# Reading a toxin's surface: an arginine among greasy neighbours

One arginine gives this site its character. It sits on a helix of the target, a type II toxin-antitoxin system RelE/ParE family toxin from Robertmurraya, and beside it runs a strand rich in greasy and aromatic residues. A binder here must satisfy a positive charge and cover an oily surface at once.

The binder is a nanobody, which grips mainly through three loops: CDR1, CDR2 and CDR3. Residues are numbered sequentially along each chain, not by an antibody scheme. All structures and binding outcomes here are computed; none has been measured.

Target: MEKILKQTEKKNKHLYSELIKKRQEIVNDPLIGTKLKGDLKEFRSLDFKFKGHELRICYAYYQEDNHVVFLYAGTRENFYDEVKRYVNR

Starting binder: QVQLQESGGGLVQAGGSLRLSCAASGGFSSLGAMAWFRQAPGKAREFAAGILSFRGITDYEDSVKGRFTISRDNAKNTMYLQMNSLKPEDTAVYYCAADFWPNLGYNTDPDNYFYWGKGTQVTVSS

This is the structural model for those sequences.
């Protein structure tokens, strides 16, 4: 769980705002993220740093509809397992 | 900035039906998780139903399973809650909630949703 992004960590609103900015960057250019491999090959990730945090956003891009669906925002720790748990429900 | 607006609430007899709508602006197609919460008088806000953008996966609080159906219509930028077989205990203010990040938006915990509507009153009379 990304504790620093939860509502109980409201003082981290700047970090959440950075995630929103990255969302817009991805929507404007969905190919900016790197295609993932293996079980997650239908997804892309964008890795970046913000105020000492190494962050990752995972999303799917459906080029036919020009449609981005977000699946994950947080640190790289447990990334693979968290995304798999979410998408395999 | 995402803005959520609920509609469709009102007064209905027990056993009746209502359909709630949540219109979203500013990023509907990118919202990874959306949910309905409800708050009865004197109680905490509680999860009722949730839907994930990925594959349309849904989840329901036990007391509404089989009676409530959550859905999304991407063409209309709107989430719905179809409420059937309504009971007096369903009386509450119903809130639309959303987040872009499903892993941050814990379906049953209201503290994990960043965007909220103002709520719509549902009253079920005996």
């Amino acid at each position: 769980m990304e504790k620093i992004l939860k509502q109980t960590e409201k003082k981290n609103k700047h970090l959440y705002s950075e995630l929103i900015k990255k969302r817009q960057e991805i929507v404007n250019d969905p190919l900016i993220g790197t295609k993932l491999k293996g079980d997650l090959k239908e997804f892309r990730s964008l890795d970046f740093k913000f105020k000492g945090h190494e962050l990752r956003i995972c999303y799917a891009y459906y080029q036919e509809d020009n449609h981005v669906v977000f699946l994950y925002a947080g640190t790289r720790e447990n990334f693979y397992d968290e995304v798999k748990r979410y998408v395999n429900r | 900035q995402v803005q959520l607006q609920e509609s469709g609430g009102g007064l209905v007899q027990a056993g009746g039906s209502l359909r709630l709508s949540c219109a979203a602006s500013g990023g509907f197609s990118s919202l990874g998780a959306m949910a309905w919460f409800r708050q009865a008088p004197g109680k905490a806000r509680e999860f009722a139903a949730g839907i994930l953008s990925f594959r349309g996966i849904t989840d329901y609080e036990d007391s509404v399973k089989g009676r409530f159906t959550i859905s999304r219509d991407n063409a209309k930028n709107t989430m719905y809650l179809q409420m059937n077989s309504l009971k007096p205990e369903d009386t509450a203010v119903y809130y639309c909630a959303a987040d872009f990040w499903p892993n941050l938006g814990y379906n049953t915990d209201p503290d994990n949703y960043f965007y909220w509507g103002k709520g719509t009153q549902v009253t079920v009379s005996s």

The arginine is the target's Arg23. In the starting model, the binder's Ser30, Phe100 and Trp101 all touch it, and Trp101 also reaches the target's Phe70 and Ala73 on the strand. Each trial alters the working design, meaning the best so far. Changes that are predicted to help are kept; otherwise the working design stays as it is.

## Around Arg23: CDR1 meets CDR3

Trial 1 is S30G + N103F. Ser30, in CDR1, hydrogen-bonds to Arg23 and packs against Phe70. Asn103, in CDR3, hydrogen-bonds to the backbone of the target's Ala73. The pair is expected to hurt binding, so the working design stays. The model settles on no reliable arrangement, leaving no new contacts to read. One likely factor is that phenylalanine's side chain cannot replace asparagine's hydrogen bond.

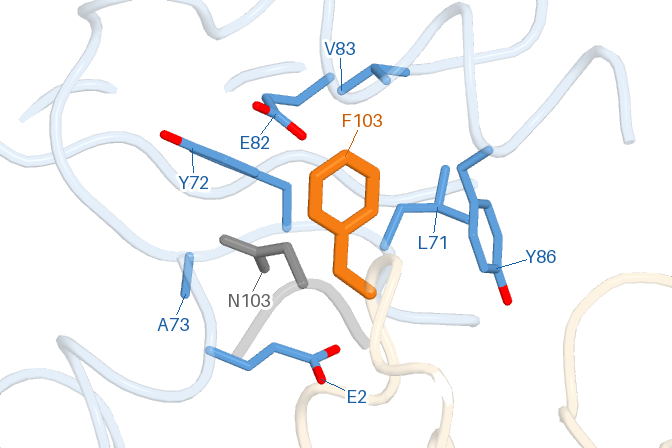
N103F in close-up, with the old side chain gray, the new one orange and target residues including Leu71, Tyr72 and Ala73 blue. In every panel, a dashed line is a polar contact in that particular model; a bond that most other predictions lack is treated as absent in the text.

Trial 2 is S30F + N112I. Ser30 has the same two partners, while Asn112, late in CDR3, only grazes the target's Lys6. This is expected to hurt badly, and neither change is kept. Again the binding pose is too uncertain to interpret. Phenylalanine is far bulkier than serine and may crowd the site, though the trial cannot separate the two changes.

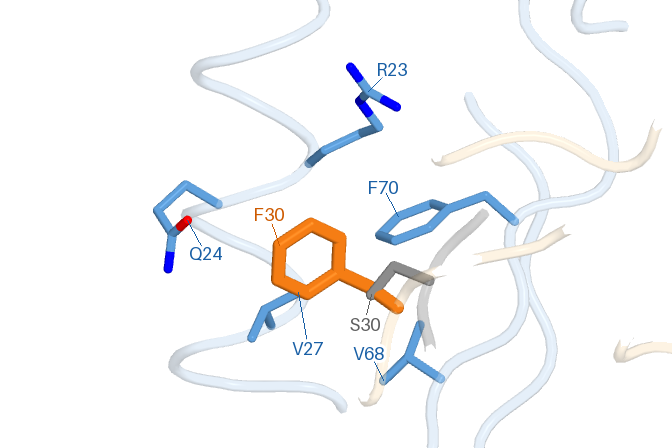
S30F in close-up, with target residues Arg23, Val68 and Phe70 among those drawn.

Trial 3 is G32D + D109Y. Gly32 in CDR1 lightly touches Phe70, and Asp109 in CDR3 sits near Lys6. The prediction is a large loss, and the working design is unchanged. No dependable pose emerges. Tyrosine gives up the negative charge that suits Lys6, which may contribute.

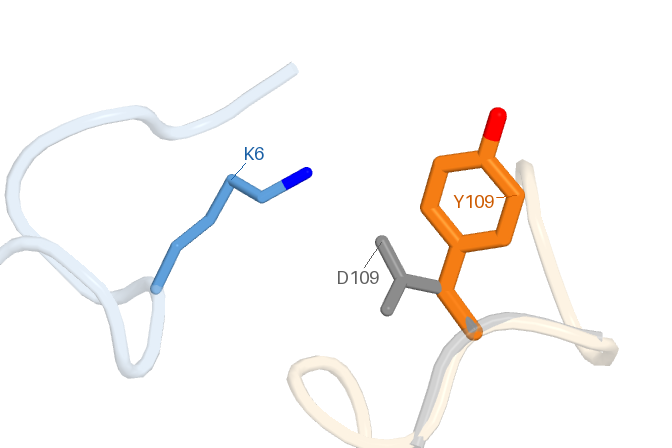
D109Y in close-up, the variant laid onto the earlier design's pose, with the target's Lys6 drawn.

Trial 4 is S30T + F100I. Ser30 is as before; Phe100, in CDR3, packs against the target's Ile20 and Arg23. Binding is expected to suffer heavily, and both changes are dropped. The model cannot place the variant with confidence. Isoleucine is greasy too, but it lacks phenylalanine's aromatic ring, a plausible loss beside Arg23.

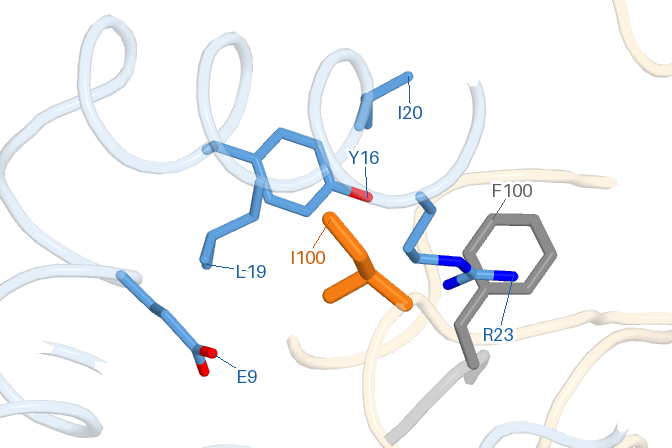
F100I in close-up, with target residues Tyr16, Ile20 and Arg23 among those drawn.

Trial 5 is L52R + N103M. Leu52, in CDR2, packs on the target's Tyr86, and Asn103 holds the backbone of Ala73. The pair is expected to hurt severely, so nothing carries forward. The new contacts remain unresolved. Methionine, like the phenylalanine of trial 1, cannot stand in for asparagine's side-chain hydrogen bond, which may be part of the problem.

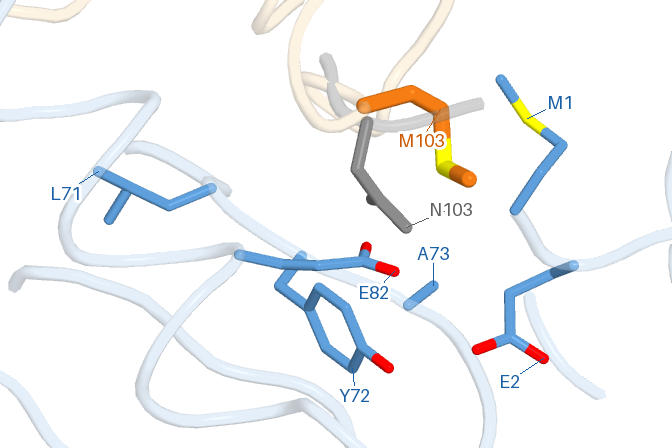
N103M in close-up, the variant laid onto the earlier design's pose, with target residues including Leu71, Tyr72 and Ala73.

## The greasy strand: Phe70 to Ala73

Trial 6 is W101F + P102A + F114Y, all in CDR3. Trp101 spreads over the target's Tyr16, Leu19, Arg23, Ile57, Phe70 and Ala73. Pro102 packs on Phe70 and Leu71, and Phe114 on Tyr16. Together the changes are expected to help, and all three enter the working design. Phe101 trades Tyr16 for Tyr72 and keeps its other partners. Ala102 still packs on Leu71 and gains a backbone-to-backbone hydrogen bond with Phe70. Tyr114 stays on Tyr16, joined there by the binder's Tyr115. Alanine's backbone is freer to hydrogen-bond than proline's, which may be one benefit, but credit belongs to the set.

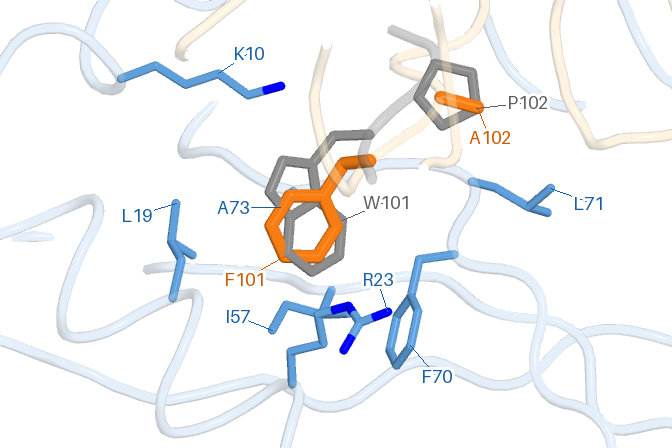
W101F and P102A in close-up, with target residues Arg23, Phe70, Leu71 and Ala73 among those drawn.

Trial 7 is F101W + Y106G. Phe101 covers Leu19, Arg23, Ile57, Phe70, Tyr72 and Ala73 of the target; Tyr106, also in CDR3, packs on Glu82. The trial is expected to hurt, and the working design keeps both original residues. Trp101 touches the same residues as Phe101, but Gly106 merely brushes Tyr86. Elsewhere, the binder's Asp59 loses its salt bridge with Arg89, and Asp99 no longer packs on Tyr16. Glycine has no side chain with which to cover Glu82, a possible cost.

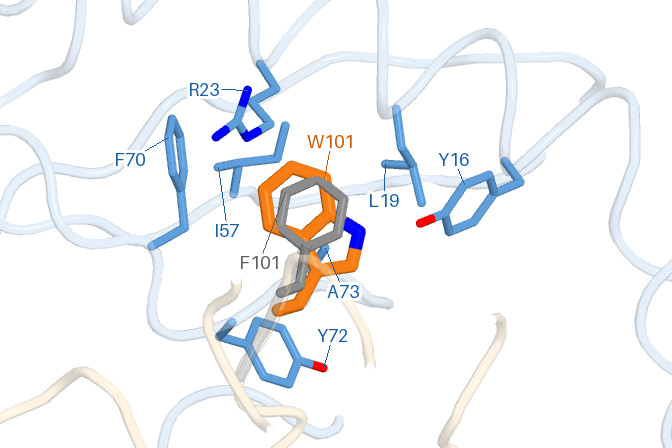
F101W in close-up, with target residues Arg23, Ile57, Phe70 and Tyr72 among those drawn.

Trial 8 is A102E + Y114I. Ala102 bonds to Phe70 through its backbone and packs on Leu71, while Tyr114 packs on Tyr16. The expected effect is harmful, so neither change is retained. The whole pose shifts. Glu102 makes backbone bonds with Phe70 and Leu71, and also packs on and hydrogen-bonds to Tyr86. Ile114 touches Tyr16 and Ile20. Ser29 and Ser30 pick up new contacts, but Asp59 loses Arg89, Asp99 loses its packing on Tyr16, and Phe101 loses Tyr72. Glutamate's charge may sit poorly beside greasy Leu71.

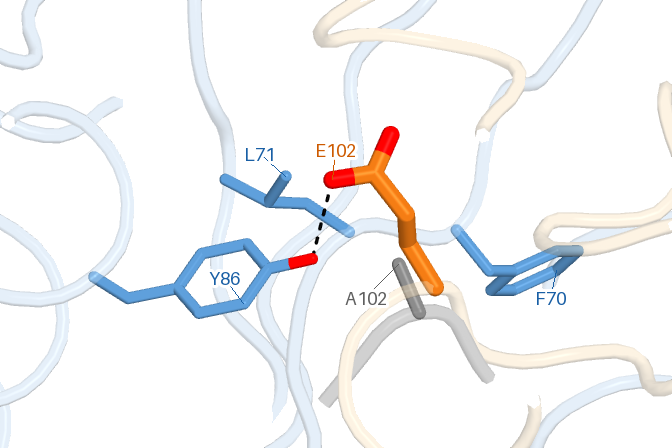
A102E in close-up, with the target's Phe70, Leu71 and Tyr86.

## The flanks: Tyr16, Lys6 and Tyr86

Trial 9 is D99M + N107Y. Asp99, in CDR3, hydrogen-bonds to and packs on Tyr16; Asn107 skims Tyr86. The pair is expected to hurt strongly, and the working design is untouched. The model gives no trustworthy pose. Methionine's side chain cannot supply aspartate's hydrogen bond to Tyr16, a likely contributor.

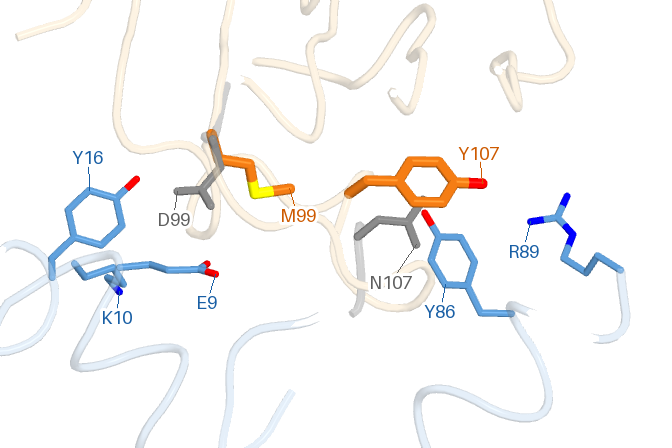
D99M and N107Y in close-up, with target residues Tyr16, Tyr86 and Arg89 among those drawn.

Trial 10 is T58Q + A102W + D109Y. Thr58, in CDR2, lies at the fringe of Arg89. Ala102 is bonded to Phe70 and packed on Leu71, and Asp109 forms a salt bridge with Lys6. The combination is expected to do great harm and is set aside. Gln58 gains a backbone hydrogen bond to Arg89, and Trp102 packs on Leu71 and Tyr86 but loses the Phe70 bond. Tyr109 finds no stable partner. Phe101, Asn103 and Tyr115 each lose a contact as well. Tyrosine cannot replace aspartate's charge pairing with Lys6, a reasonable partial explanation.

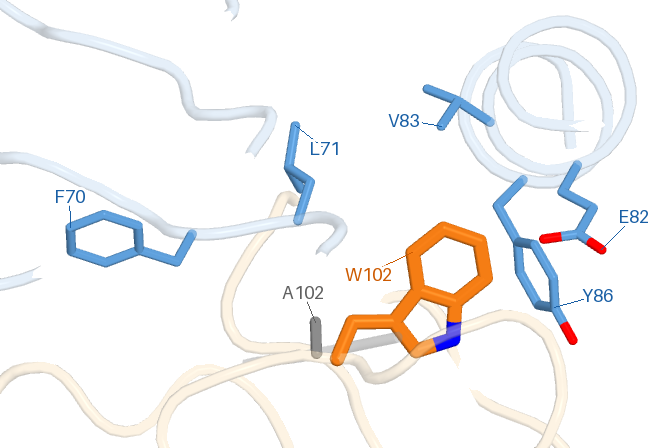
A102W in close-up, with target residues Phe70, Leu71 and Tyr86 among those drawn.

Trial 11 is I57D + G105Y. The binder's Ile57, in CDR2, lightly meets Tyr86 and Arg89; Gly105, in CDR3, lightly meets Glu82 and Tyr86. This is expected to hurt, and the working design stands. Asp57 hydrogen-bonds to Tyr86, Tyr105 packs on Glu82, and Phe54 now reaches Tyr86. Yet Asp59 gives up its salt bridge with Arg89, and that lost charge pairing may outweigh the gains.

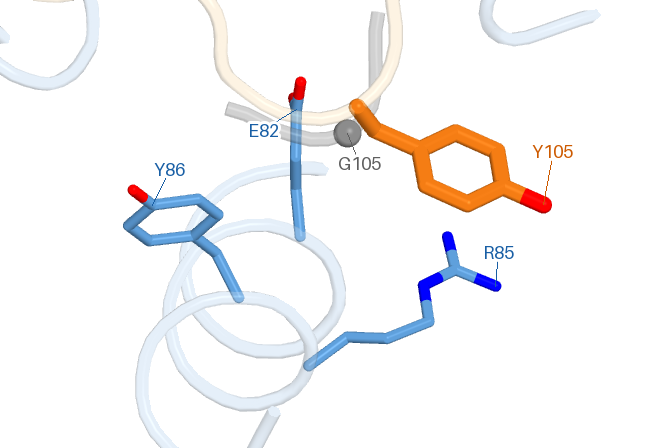
G105Y in close-up, with the target's Glu82, Arg85 and Tyr86.

## Arg23 and CDR1 again

Trial 12 is S30G + L52V. Ser30 now hydrogen-bonds to Arg23 through both backbone and side chain, and Leu52 has no lasting target contact. The pair is expected to help, and both changes join the working design. Gly30 keeps the backbone bond, Val52 comes lightly against Tyr86, and Asp59 gains a hydrogen bond to Tyr86. The serine side chain's bond therefore seems dispensable here, even though S30G also appears in trial 1, in an earlier design and beside N103F.

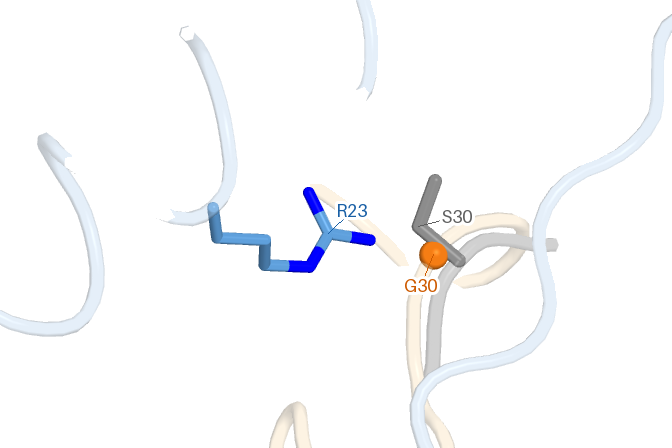
S30G in close-up, with the target's Arg23.

## Asn103 and the strand's backbone

Trial 13 is F100L + N103P. Phe100 makes a backbone hydrogen bond to Tyr16 and packs on Ile20 and Arg23. Asn103 hydrogen-bonds to the target's Lys10 and pairs backbone to backbone with Leu71. Binding is expected to fall sharply, so both residues stay as they were. Leu100 packs on Tyr16, Ile20 and Arg23 but loses the backbone bond. Pro103 holds nothing steadily. Leu104 swaps its backbone bond with Leu71 for packing on Tyr72, while Asp59 and Tyr106 each lose a contact. Proline's restricted backbone bonding fits the loss at position 103.

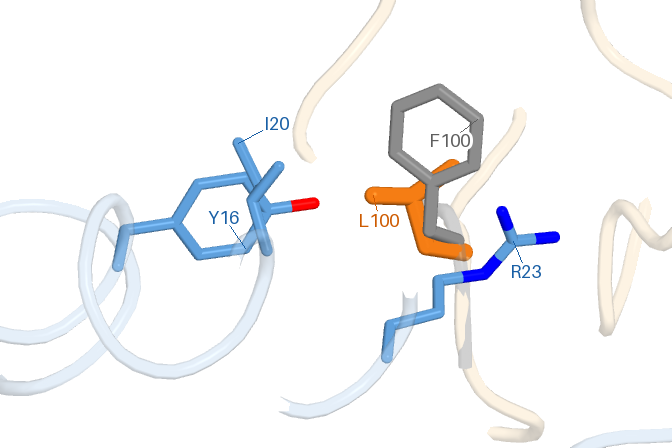
F100L in close-up, with the target's Tyr16, Ile20 and Arg23.

Trial 14 is N103P + Y106G + N107R. Asn103 has the partners just described, Tyr106 packs on Tyr72 and Glu82, and Asn107 grazes Tyr86. The outlook is much poorer binding, and none of the three is kept. Pro103 only skirts Glu2, Gly106 touches nothing steadily, and Arg107 lies near Arg89. Val52 and Leu104 gain packing, but backbone bonds from Ala102 and Leu104 disappear, as does Asp59's bond to Tyr86. Two positive charges close together probably repel.

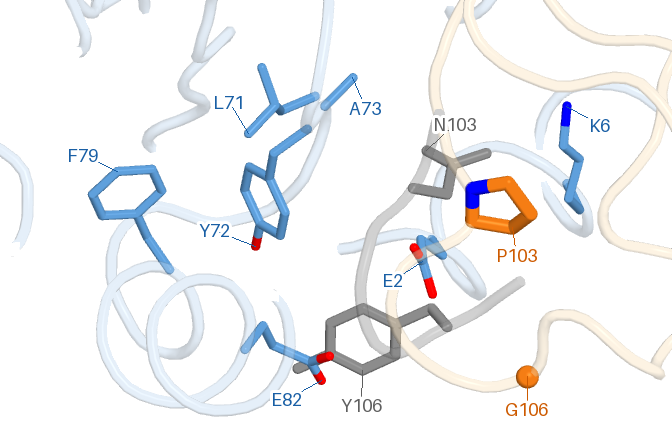
Y106G and N103P in close-up, with target residues Glu2, Leu71, Tyr72 and Glu82 among those drawn.

Trial 15 is F28L + N103P + Y106G. Phe28, in CDR1, has no firm target contact; the other two residues are as in trial 14. The set is expected to hurt, and the working design persists. Leu28 also stays clear of the target, and positions 103 and 106 lose their holds. Ala102's backbone bond moves from Phe70 to Leu71, Leu104 trades its own for packing on Tyr72, and Asn112 gains a backbone bond to Lys10. Asp59 again loses Tyr86. Glycine's missing side chain accounts for the lost packing at 106.

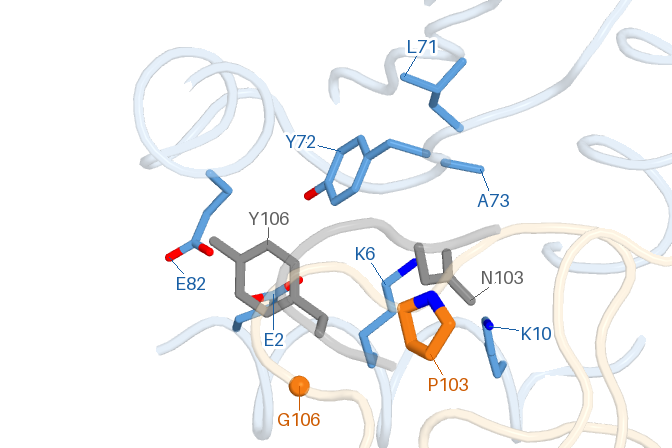
Y106G and N103P in close-up, with target residues Lys10, Leu71, Tyr72 and Glu82 among those drawn.

Trial 16 is N103P + Y106G alone, altering the same contacts with Lys10, Leu71, Tyr72 and Glu82. It too is expected to hurt, and is not adopted. Both new residues lack steady contacts, and the other gains and losses match trial 14. That trial differs only by N107R and is predicted to fare worse still, so arginine at 107 appears to add harm of its own.

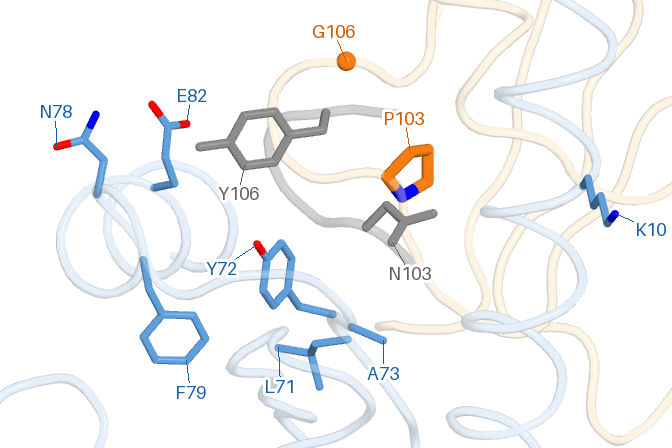
Y106G and N103P in close-up, with target residues Lys10, Leu71, Tyr72 and Glu82 among those drawn.

Trial 17 is A33S + N103P. Ala33, in CDR1, has no steady target contact, and Asn103 keeps its bonds to Lys10 and Leu71. The result is expected to be weaker binding, so the working design remains. Ser33 touches nothing new, and Pro103 loses both bonds. The backbone bonds of Ala102 and Leu104 vanish again, as does Asp59's bond to Tyr86, despite new packing by Val52 and Leu104. Proline's limited backbone bonding is again a plausible cause.

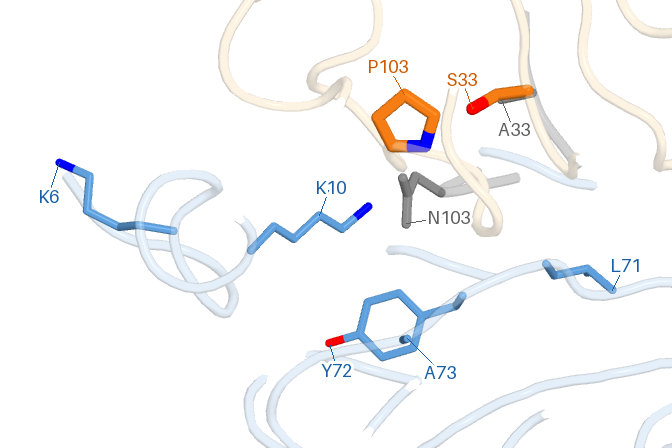
N103P and A33S in close-up, with target residues Lys10, Leu71 and Tyr72 among those drawn.

Trial 18 is F101W + N103D + G105L. Phe101 covers the greasy strand and Arg23, Asn103 bonds to Lys10 and Leu71, and Gly105 brushes Glu82 and Tyr86. Binding is expected to drop steeply, and all three changes are discarded. No pose can be trusted. Aspartate's charge could in principle suit Lys10, so the contacts do not explain the result.

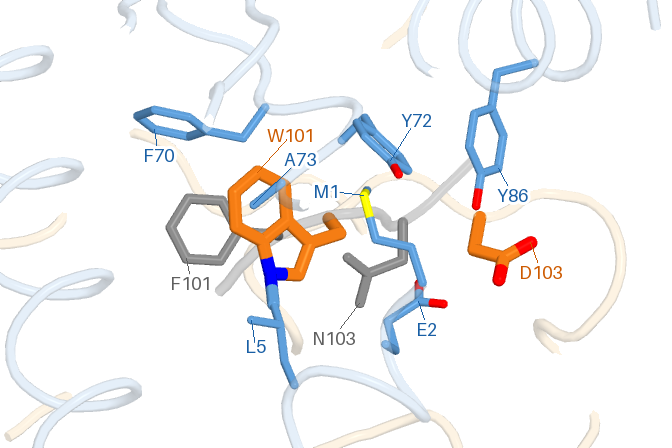
F101W and N103D in close-up, with target residues Phe70, Tyr72 and Ala73 among those drawn.

## CDR2 beside Phe43 and Glu42

Trial 19 is M34V + F54Y. Met34, in CDR1, has no steady target contact. Phe54, in CDR2, packs on Phe43, Val69, Leu71 and Val87. The pair is expected to help, and both changes are carried into the working design. Val34 still makes no contact. Tyr54 keeps Phe43, Leu71 and Val87, loses Val69, and gains a hydrogen bond to Glu42. Tyrosine adds a polar group while remaining aromatic, which may explain the benefit, though M34V could share in it.

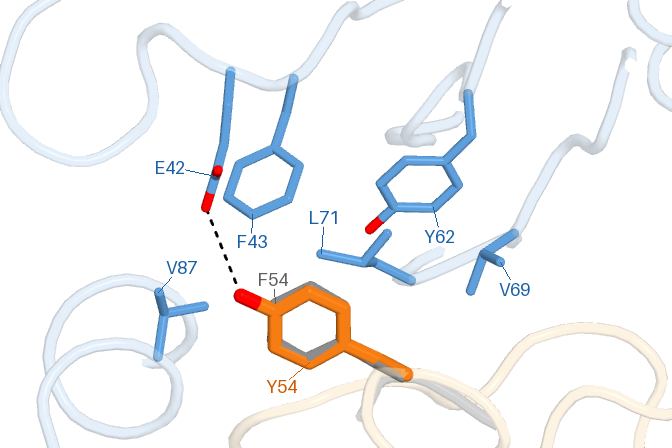
F54Y in close-up, with target residues Glu42, Phe43, Leu71 and Val87 among those drawn.

The trials end here, and the working design is the overall best. It carries S30G, M34V, L52V, F54Y, W101F, P102A and F114Y, and is predicted to bind far better than the starting design.

Final binder: QVQLQESGGGLVQAGGSLRLSCAASGGFSGLGAVAWFRQAPGKAREFAAGIVSYRGITDYEDSVKGRFTISRDNAKNTMYLQMNSLKPEDTAVYYCAADFFANLGYNTDPDNYYYWGKGTQVTVSS

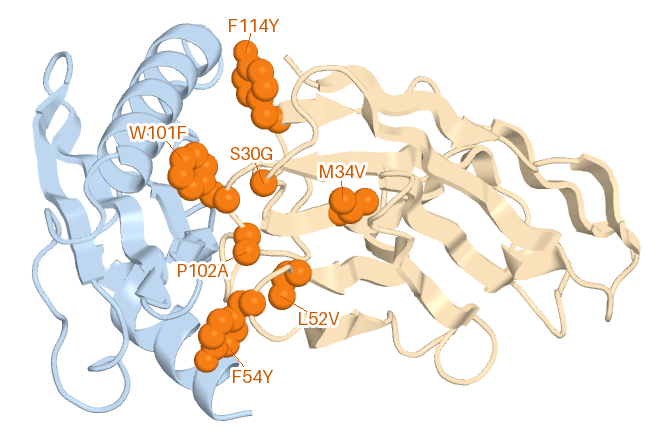
The whole final complex, with the target pale blue, the binder pale orange and the side chains that differ from the start shown as orange spheres.

## What this target wants from a binder

The predictions favor a CDR3 that covers the greasy strand and also bonds to its backbone. Phenylalanine at 101 spans Arg23, Phe70, Tyr72 and Ala73; both returns to tryptophan fare worse, though always with other changes. Small alanine at 102 suits the backbone bond to Phe70, and the glutamate and tryptophan variants do poorly in company. Asparagine at 103 looks valuable: phenylalanine, methionine, proline and aspartate all appear only in losing combinations.

Around that core, an aromatic ring at 100 seems to suit Ile20 and Arg23, and aspartate at 99 suits Tyr16. Glycine is acceptable at 30, where the backbone reaches Arg23; bulkier replacements look risky, but were never tested alone. In CDR2, tyrosine at 54 offers both grease for Phe43 and polarity for Glu42, while aspartate at 59 can pair with Arg89.

Tyrosine at 106 appears worth keeping for its packing on Tyr72 and Glu82. Avoid arginine at 107, near Arg89; this is the best-isolated warning. Replacing aspartate at 109 with tyrosine also looks unwise, but the benefit of its charge is less certain, because in the final model it lies near the target's Glu2 rather than paired with Lys6.